# Nanobody substitutions against a Ruminiclostridium acyl carrier-related protein

The target is the peptide maturation system acyl carrier-related protein from Ruminiclostridium: MEHIENRLDDIFKKRFGIEMSPIKEAVRDKKLLGQEFGMPPRDLLYLFFDVEEKFSIKIPQEAVASGEFSTYDGICKIIDNELRNE

The starting nanobody, numbered sequentially along its chain: EVKLVESGGGLVQPGGSLRLSCAASGSTIRKYIMGWYRQTPGKQRDLVADISRLGSTLYGDSVKGRFTISRDNTKNTVYLQMNSLKPEDTAVYYCYGFRGVDLRYWGQGTQVTVSS

Predicted complex (target, then binder):
């Protein structure tokens, strides 16, 4: 996961100005749109497209529909699965 | 199944340049995120740079603007161009390939020493 987290954290820094490292352990399993993180819904859309571009993957619709693309950890699992799948 | 072999390390004076190469065998690197970490004795490995299969790069803060990662899928090789080298860049540099947590490969490392 370290390789995935390094690149994902860079997305948060560059897109949103958020340094994940000091807060990650407190928020990694929390809903990004929830109170603990407080991401506005528009920013989640930017995050989706940046993840696809920066990792060179296509996020499957079922991963979004199942709610996996809603937490830091869920996004890491999606990325891991898609890198293996092509 | 992917074997990674680094080369191009050595001794260089401050301000100098080196180009590291990482030759892969066993499988093509085309689908892998490829990159470099470095480690000094007694310290944790630091990310130097990595590059996605379509060319999106990531750099560690201490090397931005001085180092450039690239890949040549036809030669199955990844490069790290290191310019404006400083004594703080002295480390063993490890190539890695990553295609998910179960498909991670590391090279044996190449020493880079920056000293007067």
């Amino acid at each position: 996961m370290e390789h995935i987290e390094n690149r994902l954290d860079d997305i948060f820094k560059k897109r949103f100005g958020i340094e994940m490292s000091p807060i990650k352990e407190a928020v990694r399993d929390k809903k990004l749109l929830g109170q603990e993180f407080g991401m506005p819904p528009r920013d989640l859309l930017y995050l989706f497209f940046d993840v696809e571009e920066k990792f060179s993957i296509k996020i499957p619709q079922e991963a979004v529909a199942s709610g996996e693309f809603s937490t830091y950890d869920g996004i890491c699992k999606i990325i891991d699965n898609e890198l293996r799948n092509e | 199944e992917v074997k990674l072999v680094e080369s191009g390390g050595g001794l260089v004076q401050p301000g100098g340049s080196l180009r590291l190469s990482c030759a892969a065998s066993g499988s093509t690197i085309r689908k892998y995120i490829m990159g470099w970490y470095r480690q000094t004795p007694g310290k944790q490995r630091d990310l130097v740079a990595d590059i996605s299969r379509l060319g999106s790069t990531l750099y560690g803060d201490s090397v931005k603007g001085r180092f450039t990662i690239s890949r040549d899928n036809t030669k199955n090789t990844v490069y790290l161009q290191m310019n404006s080298l400083k004594p703080e860049d002295t480390a063993v540099y490890y190539c890695y390939g990553f295609r998910g947590v179960d498909l991670r490969y590391w090279g044996q490392g190449t020493q880079v020493t920056v000293s007067s």

All structures and outcomes here are computed predictions, not experimental measurements.

## The CDR loops near the target's C-terminal end

Trial 1 makes R53H/D102E. The binder's Arg53, in CDR2, hydrogen bonds to the backbone of target Ser56 and rests against that residue and Glu86, while Asp102 in CDR3 only grazes target Arg84. The variant is predicted to bind about as tightly as its parent, the starting design, which stays in place. His53 keeps the Ser56 contacts but loses Glu86, and Glu102 finds no steady partner. Arginine's long reach seems dispensable, though new bonds from binder Ser56 and Arg99 to the target backbone may compensate.

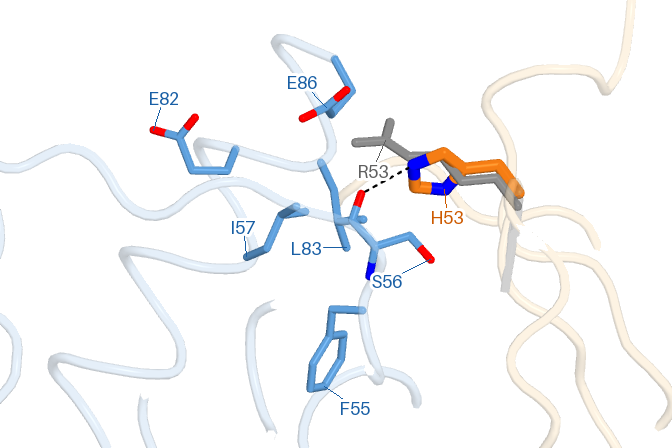
R53H near target Ser56 and Glu86, with the old side chain gray, the new one orange and target residues blue. Dashes in these pictures mark polar contacts in a single prediction; a bond that most other predictions lack is treated as absent in the text.

Trial 2 is I33L, at a CDR1 residue that packs against target Leu83. This variant is expected to bind about as strongly, and the parent is kept. Leu33 leans on target Arg7 instead, while the binder's Arg53 trades its backbone bond to target Ser56 for a salt bridge with Glu86. These exchanges appear to cancel out.

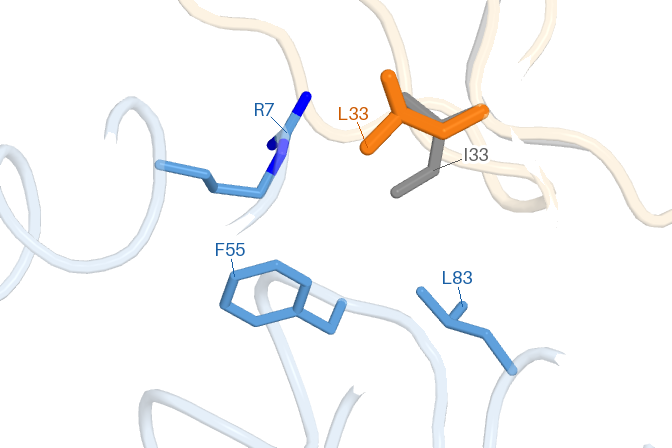
I33L with target Arg7, Phe55 and Leu83.

Trial 3 pairs S56N/R99K. The binder's Ser56, in CDR2, hydrogen bonds to target Arg7 through both backbone and side chain and touches Lys54. Arg99, in CDR3, bonds to the backbone of target Leu83 and Arg84. Predicted binding moves upward, and this becomes the parent. Asn56 and Lys99 make the same contacts as before, so the contacts do not explain the gain, and neither substitution can claim it alone.

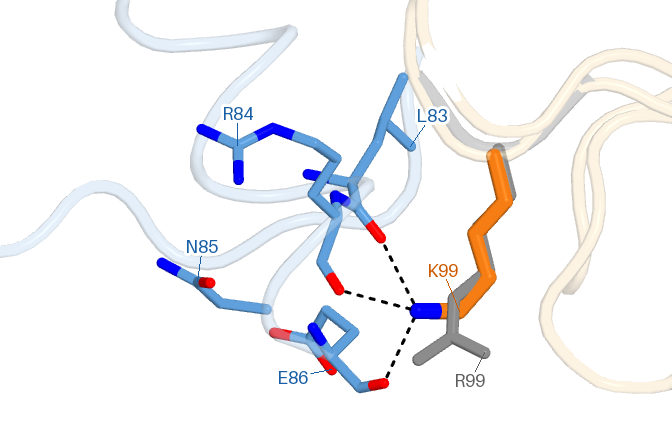
R99K beside target Leu83, Arg84, Asn85 and Glu86.

## The faces around target Arg7 and Ile4

Trial 4 makes L58Y/F98T. Leu58 in CDR2 lies across target Asn6, Arg7 and Asp10, and Phe98 in CDR3 covers target His3, Ile4 and Leu83. Set against the parent, the variant is predicted to be a far weaker binder and is dropped. It has no reliable placement on the target. Threonine would cover much less of the hydrophobic patch than phenylalanine, and tyrosine may fit poorly on the helix, but their effects cannot be separated.

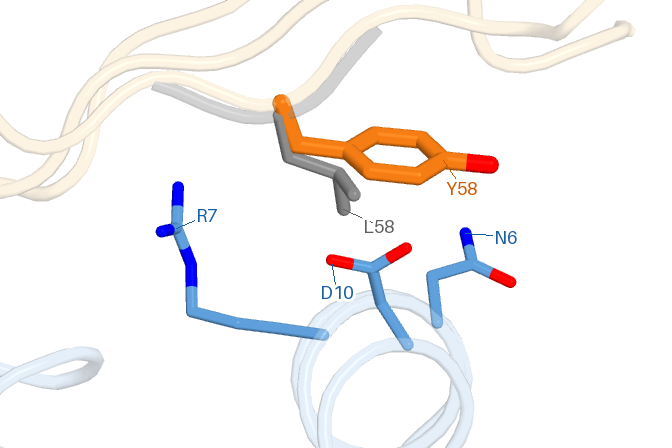
L58Y, overlaid on the parent's pose, with target Asn6, Arg7 and Asp10.

Trial 5 changes only that leucine on the Asn6, Arg7 and Asp10 surface, with L58P. Bearing this substitution, the binder is expected to bind much less strongly, so the parent stays. Again no dependable pose emerges. Proline shortens the side chain and removes a backbone NH, so it could cost both the packing and the local shape of CDR2.

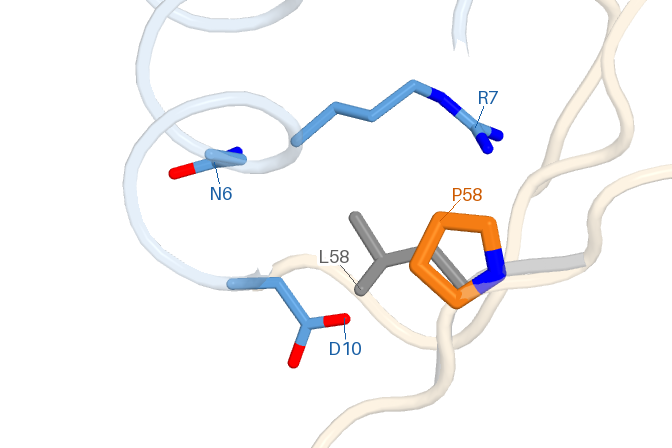
L58P, overlaid on the parent's pose, with target Asn6, Arg7 and Asp10.

Trial 6 is L54I/N56Y. The binder's Leu54 rests on target Ser56, and Asn56 bonds to target Arg7 beside Lys54. This variant is predicted to bind far less tightly than the parent and is set aside. Its position on the target is uncertain. A bulky ring may not fit where a small polar group meets Arg7, although isoleucine's branching could also disturb the loop.

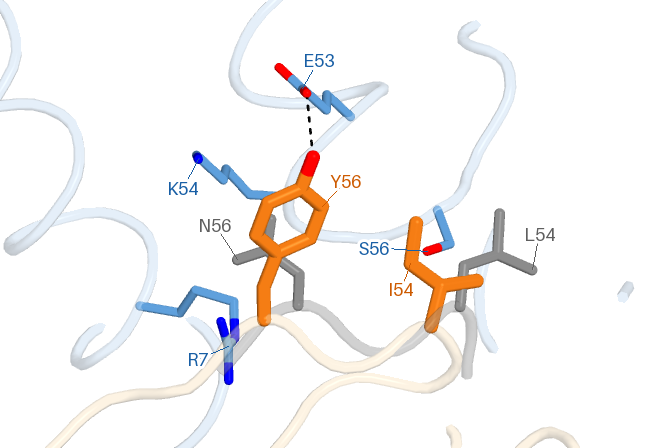
N56Y and L54I with target Arg7, Glu53, Lys54 and Ser56.

Trial 7 combines N56R/R104N, replacing the same partner of target Arg7 along with a CDR3 arginine that packs on target His3. The variant is computed to bind much less strongly and is not kept. With no trustworthy pose, the reason is an inference: Arg56 would bring a long, positive side chain up against the target's Arg7 and Lys54. The part played by Asn104 is unknown.

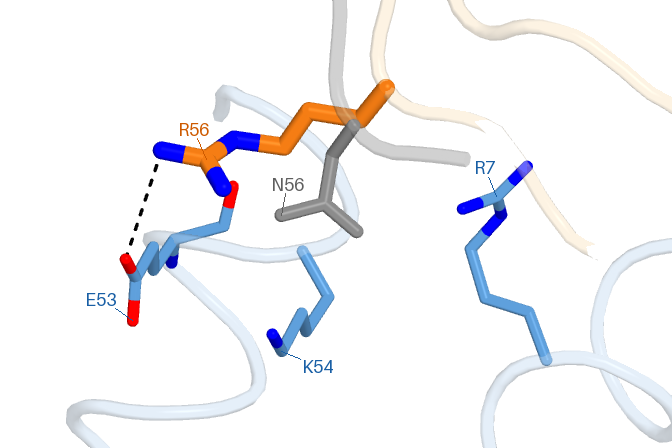
N56R with target Arg7, Glu53 and Lys54.

Trial 8 makes K31G/L58D. Lys31 in CDR1 touches target Glu86, and Leu58 covers target Asn6, Arg7 and Asp10. Modelled binding moves sharply downward, leaving the parent in place. No convincing complex forms. Asp58 would swap a hydrophobic surface for a negative charge near target Asp10, while glycine removes a positive side chain beside Glu86. Either could hurt.

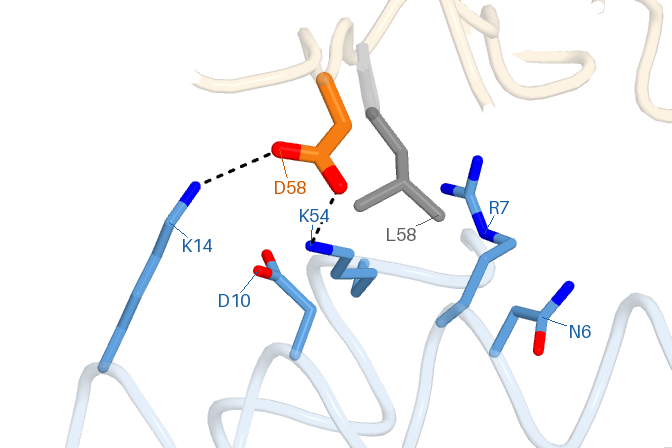
L58D with target Asn6, Arg7, Asp10, Lys14 and Lys54.

Trial 9, K31N/F98V, changes that lysine beside target Glu86 and the ring over target His3, Ile4 and Leu83. Compared with the parent, this is predicted to be a much weaker binder, and it is discarded. The pose is again unresolved. Valine is hydrophobic but perhaps too small to span the patch, though losing the Lys31 charge may contribute too.

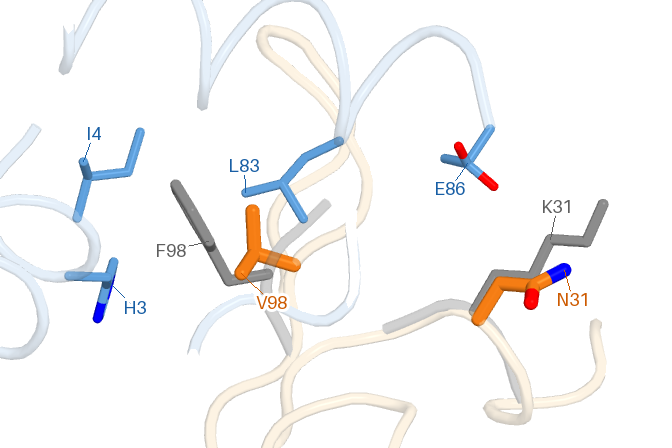
F98V and K31N, overlaid on the parent's pose, with target His3, Ile4, Leu83 and Glu86.

## Position 56 and the CDR3 contacts with the target backbone

Trial 10 is N56S/G100A. Asn56 bonds to target Arg7, and Gly100 in CDR3 sits just at the edge of target Asp80, Leu83 and Arg84. With these substitutions the binder is expected to bind much less strongly, so the parent stands. Serine keeps the contacts of Asn56. Ala100 and Lys99 now pack on target Arg84, but Lys99 loses its backbone bonds to Leu83 and Arg84. The added methyl may shift the loop, although the return to serine could share the blame.

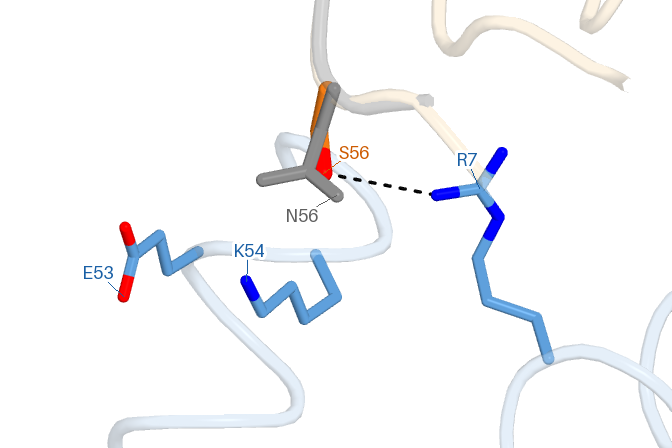
N56S with target Arg7, Glu53 and Lys54.

Trial 11 makes N56E/L58Q/K99E, changing the two CDR2 residues on target Arg7 and the lysine that bonds to the backbone of target Leu83 and Arg84. The variant is predicted to bind far less tightly and is not carried forward. It docks differently: neither glutamate holds a steady contact, and Gln58 hydrogen bonds to target Arg42. Glutamate cannot donate the bonds that lysine makes to backbone carbonyls, which is one plausible reason for leaving the original pose.

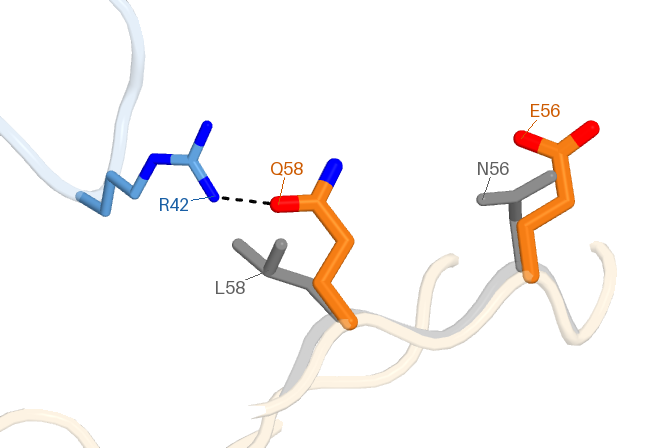
L58Q and N56E near target Arg42, with the parent overlaid on the variant's pose.

Trial 12 is N56S/K99R/D102T. It restores the starting residues opposite target Arg7 and the Leu83 and Arg84 backbone, and replaces the aspartate that skims Arg84. The variant is predicted to bind less strongly, and the parent remains. Serine keeps the Arg7 bonds, Thr102 stays marginal, and Arg99 even adds a bond to the backbone of target Glu86. The contacts do not account for the drop, but it agrees with trial 3 in favoring the Asn56 and Lys99 pair.

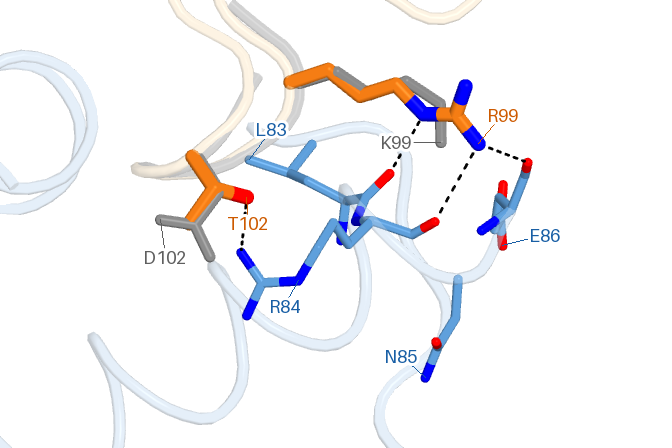
K99R and D102T with target Leu83, Arg84, Asn85 and Glu86.

## Target His3 and the surrounding CDR contacts

Trial 13 is R104E, reversing the charge of the CDR3 residue that packs on target His3. Predicted binding moves upward, and the variant becomes the parent. Glu104 keeps the packing and adds a hydrogen bond to His3. A carboxylate is a good acceptor for a histidine NH, which likely explains the gain, and here the credit belongs to a single substitution.

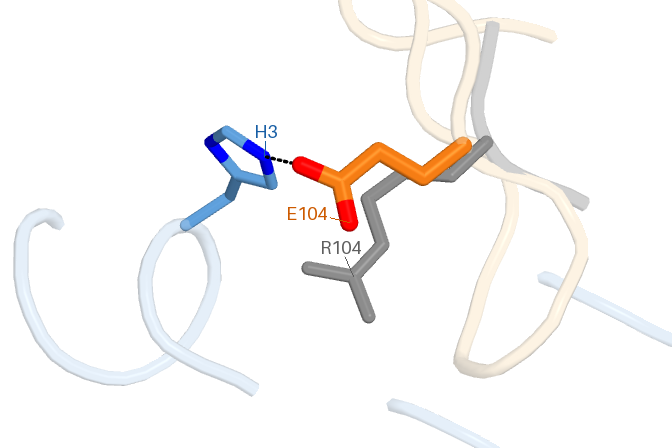
R104E beside target His3.

Trial 14 makes K31S/Y96W. In this parent, Lys31 touches target Glu86 and bonds to its backbone, while Tyr96 in CDR3 packs on target His3. The variant is predicted to be a far weaker binder and is dropped. Both new residues still touch their partners, but Ser31 lacks the backbone bond. The binder's framework Tyr37 also lets go of target Glu2 and its bond to Asn6, bonding to His3 instead. The larger tryptophan may displace it, though the two substitutions are not tested apart.

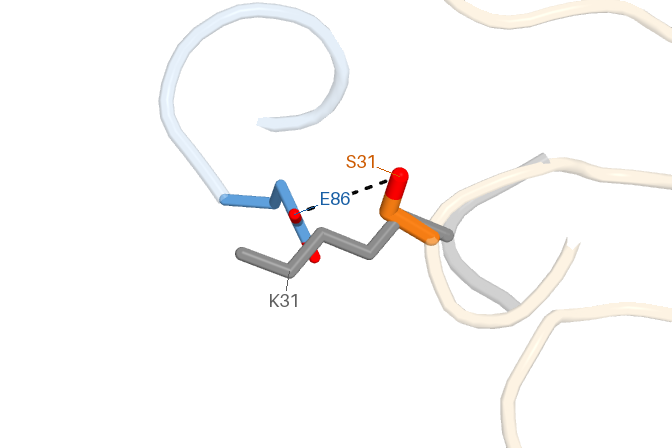
K31S beside target Glu86.

Trial 15 combines I33L/V101K/D102E. Ile33 packs on target Leu83. Val101 packs on target Met1 and Asp80 and bonds through its backbone to Asp80 and Arg84, which Asp102 only brushes. With these substitutions the binder is expected to bind more strongly, and it becomes the parent. Leu33 and Glu102 make only glancing contact, Lys101 keeps just the backbone bond to Asp80, and the binder's Tyr37 moves a hydrogen bond from target Glu2 to His3. These contacts do not explain the gain. I33L and D102E both appeared in earlier neutral trials, so a positive charge near Asp80 is a candidate, but V101K is never isolated.

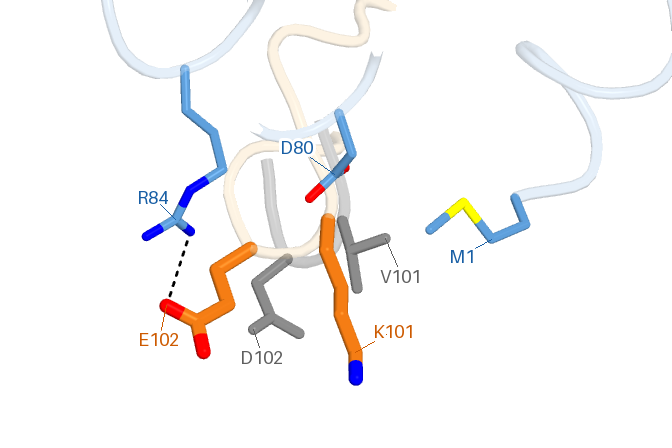
V101K and D102E with target Met1, Asp80 and Arg84.

Trial 16 is D50E/F98M/K99F. Asp50 in CDR2 holds target Arg7 with a salt bridge and a backbone bond, Phe98 covers target His3, Ile4 and Leu83, and Lys99 bonds to the backbone of target Leu83 and Arg84. The variant is predicted to bind far less tightly, so the parent is retained. No credible pose is found. Glutamate could overshoot Arg7, methionine lacks the flat ring, and the Phe99 side chain cannot donate hydrogen bonds; any of these might be responsible.

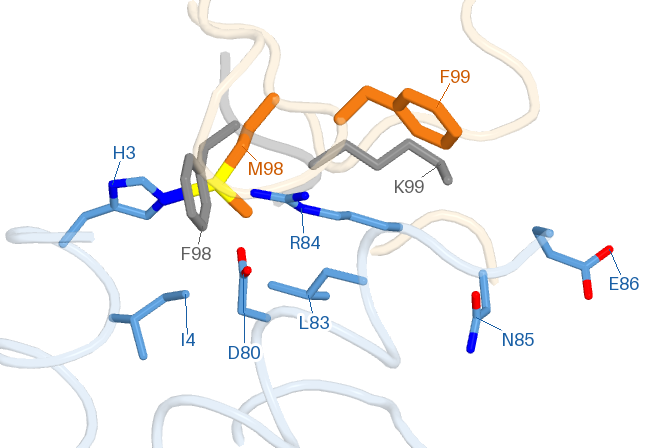
F98M and K99F with target His3, Ile4, Asp80, Leu83 and Arg84.

## What the target wants from a binder

The best design comes from trial 15 and carries I33L/S56N/R99K/V101K/D102E/R104E. It has a confidently modelled interface and is predicted to bind far more strongly than the start.

Its sequence: EVKLVESGGGLVQPGGSLRLSCAASGSTIRKYLMGWYRQTPGKQRDLVADISRLGNTLYGDSVKGRFTISRDNTKNTVYLQMNSLKPEDTAVYYCYGFKGKELEYWGQGTQVTVSS

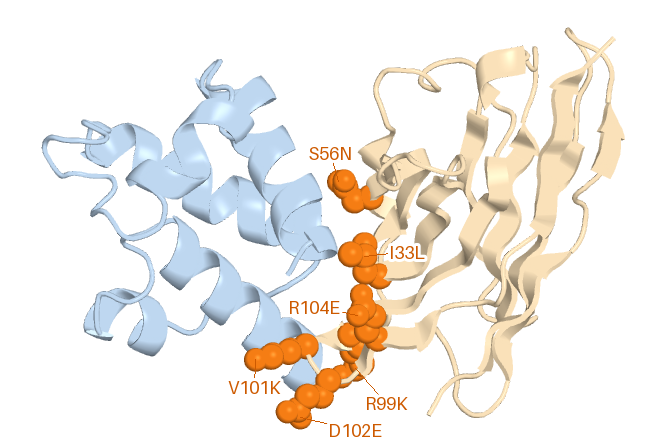
The final complex, with the target pale blue, the binder pale orange and side chains that differ from the start as orange spheres.

Around target Arg7, the predictions favor a binder with Asp50 for the salt bridge, a compact polar Asn56 and a hydrophobic Leu58. Over target His3, Ile4 and Leu83 they favor the aromatic Phe98, with Tyr96 and the acceptor Glu104 also meeting His3. At the target's C-terminal end they favor Lys99 as a donor to the backbone, Gly100 beside it, and the positive Lys31 at Glu86. The binder's framework contributes too, with Tyr37 on target Glu2, His3 and Asn6, and salt bridges from Arg45 to target Glu2 and Asp61 to target Lys13. Binder positions 33, 53 and 102 tolerate the conservative changes tried, and 101 accepts lysine.

The predictions argue against proline at 58. Variants with other replacements for Leu58, bulky or charged residues at 56, non-aromatic residues at 98, no positive donor at 99, alanine at 100, tryptophan at 96 or no lysine at 31 also fare badly. Those all carry several substitutions, so each individual warning is less certain.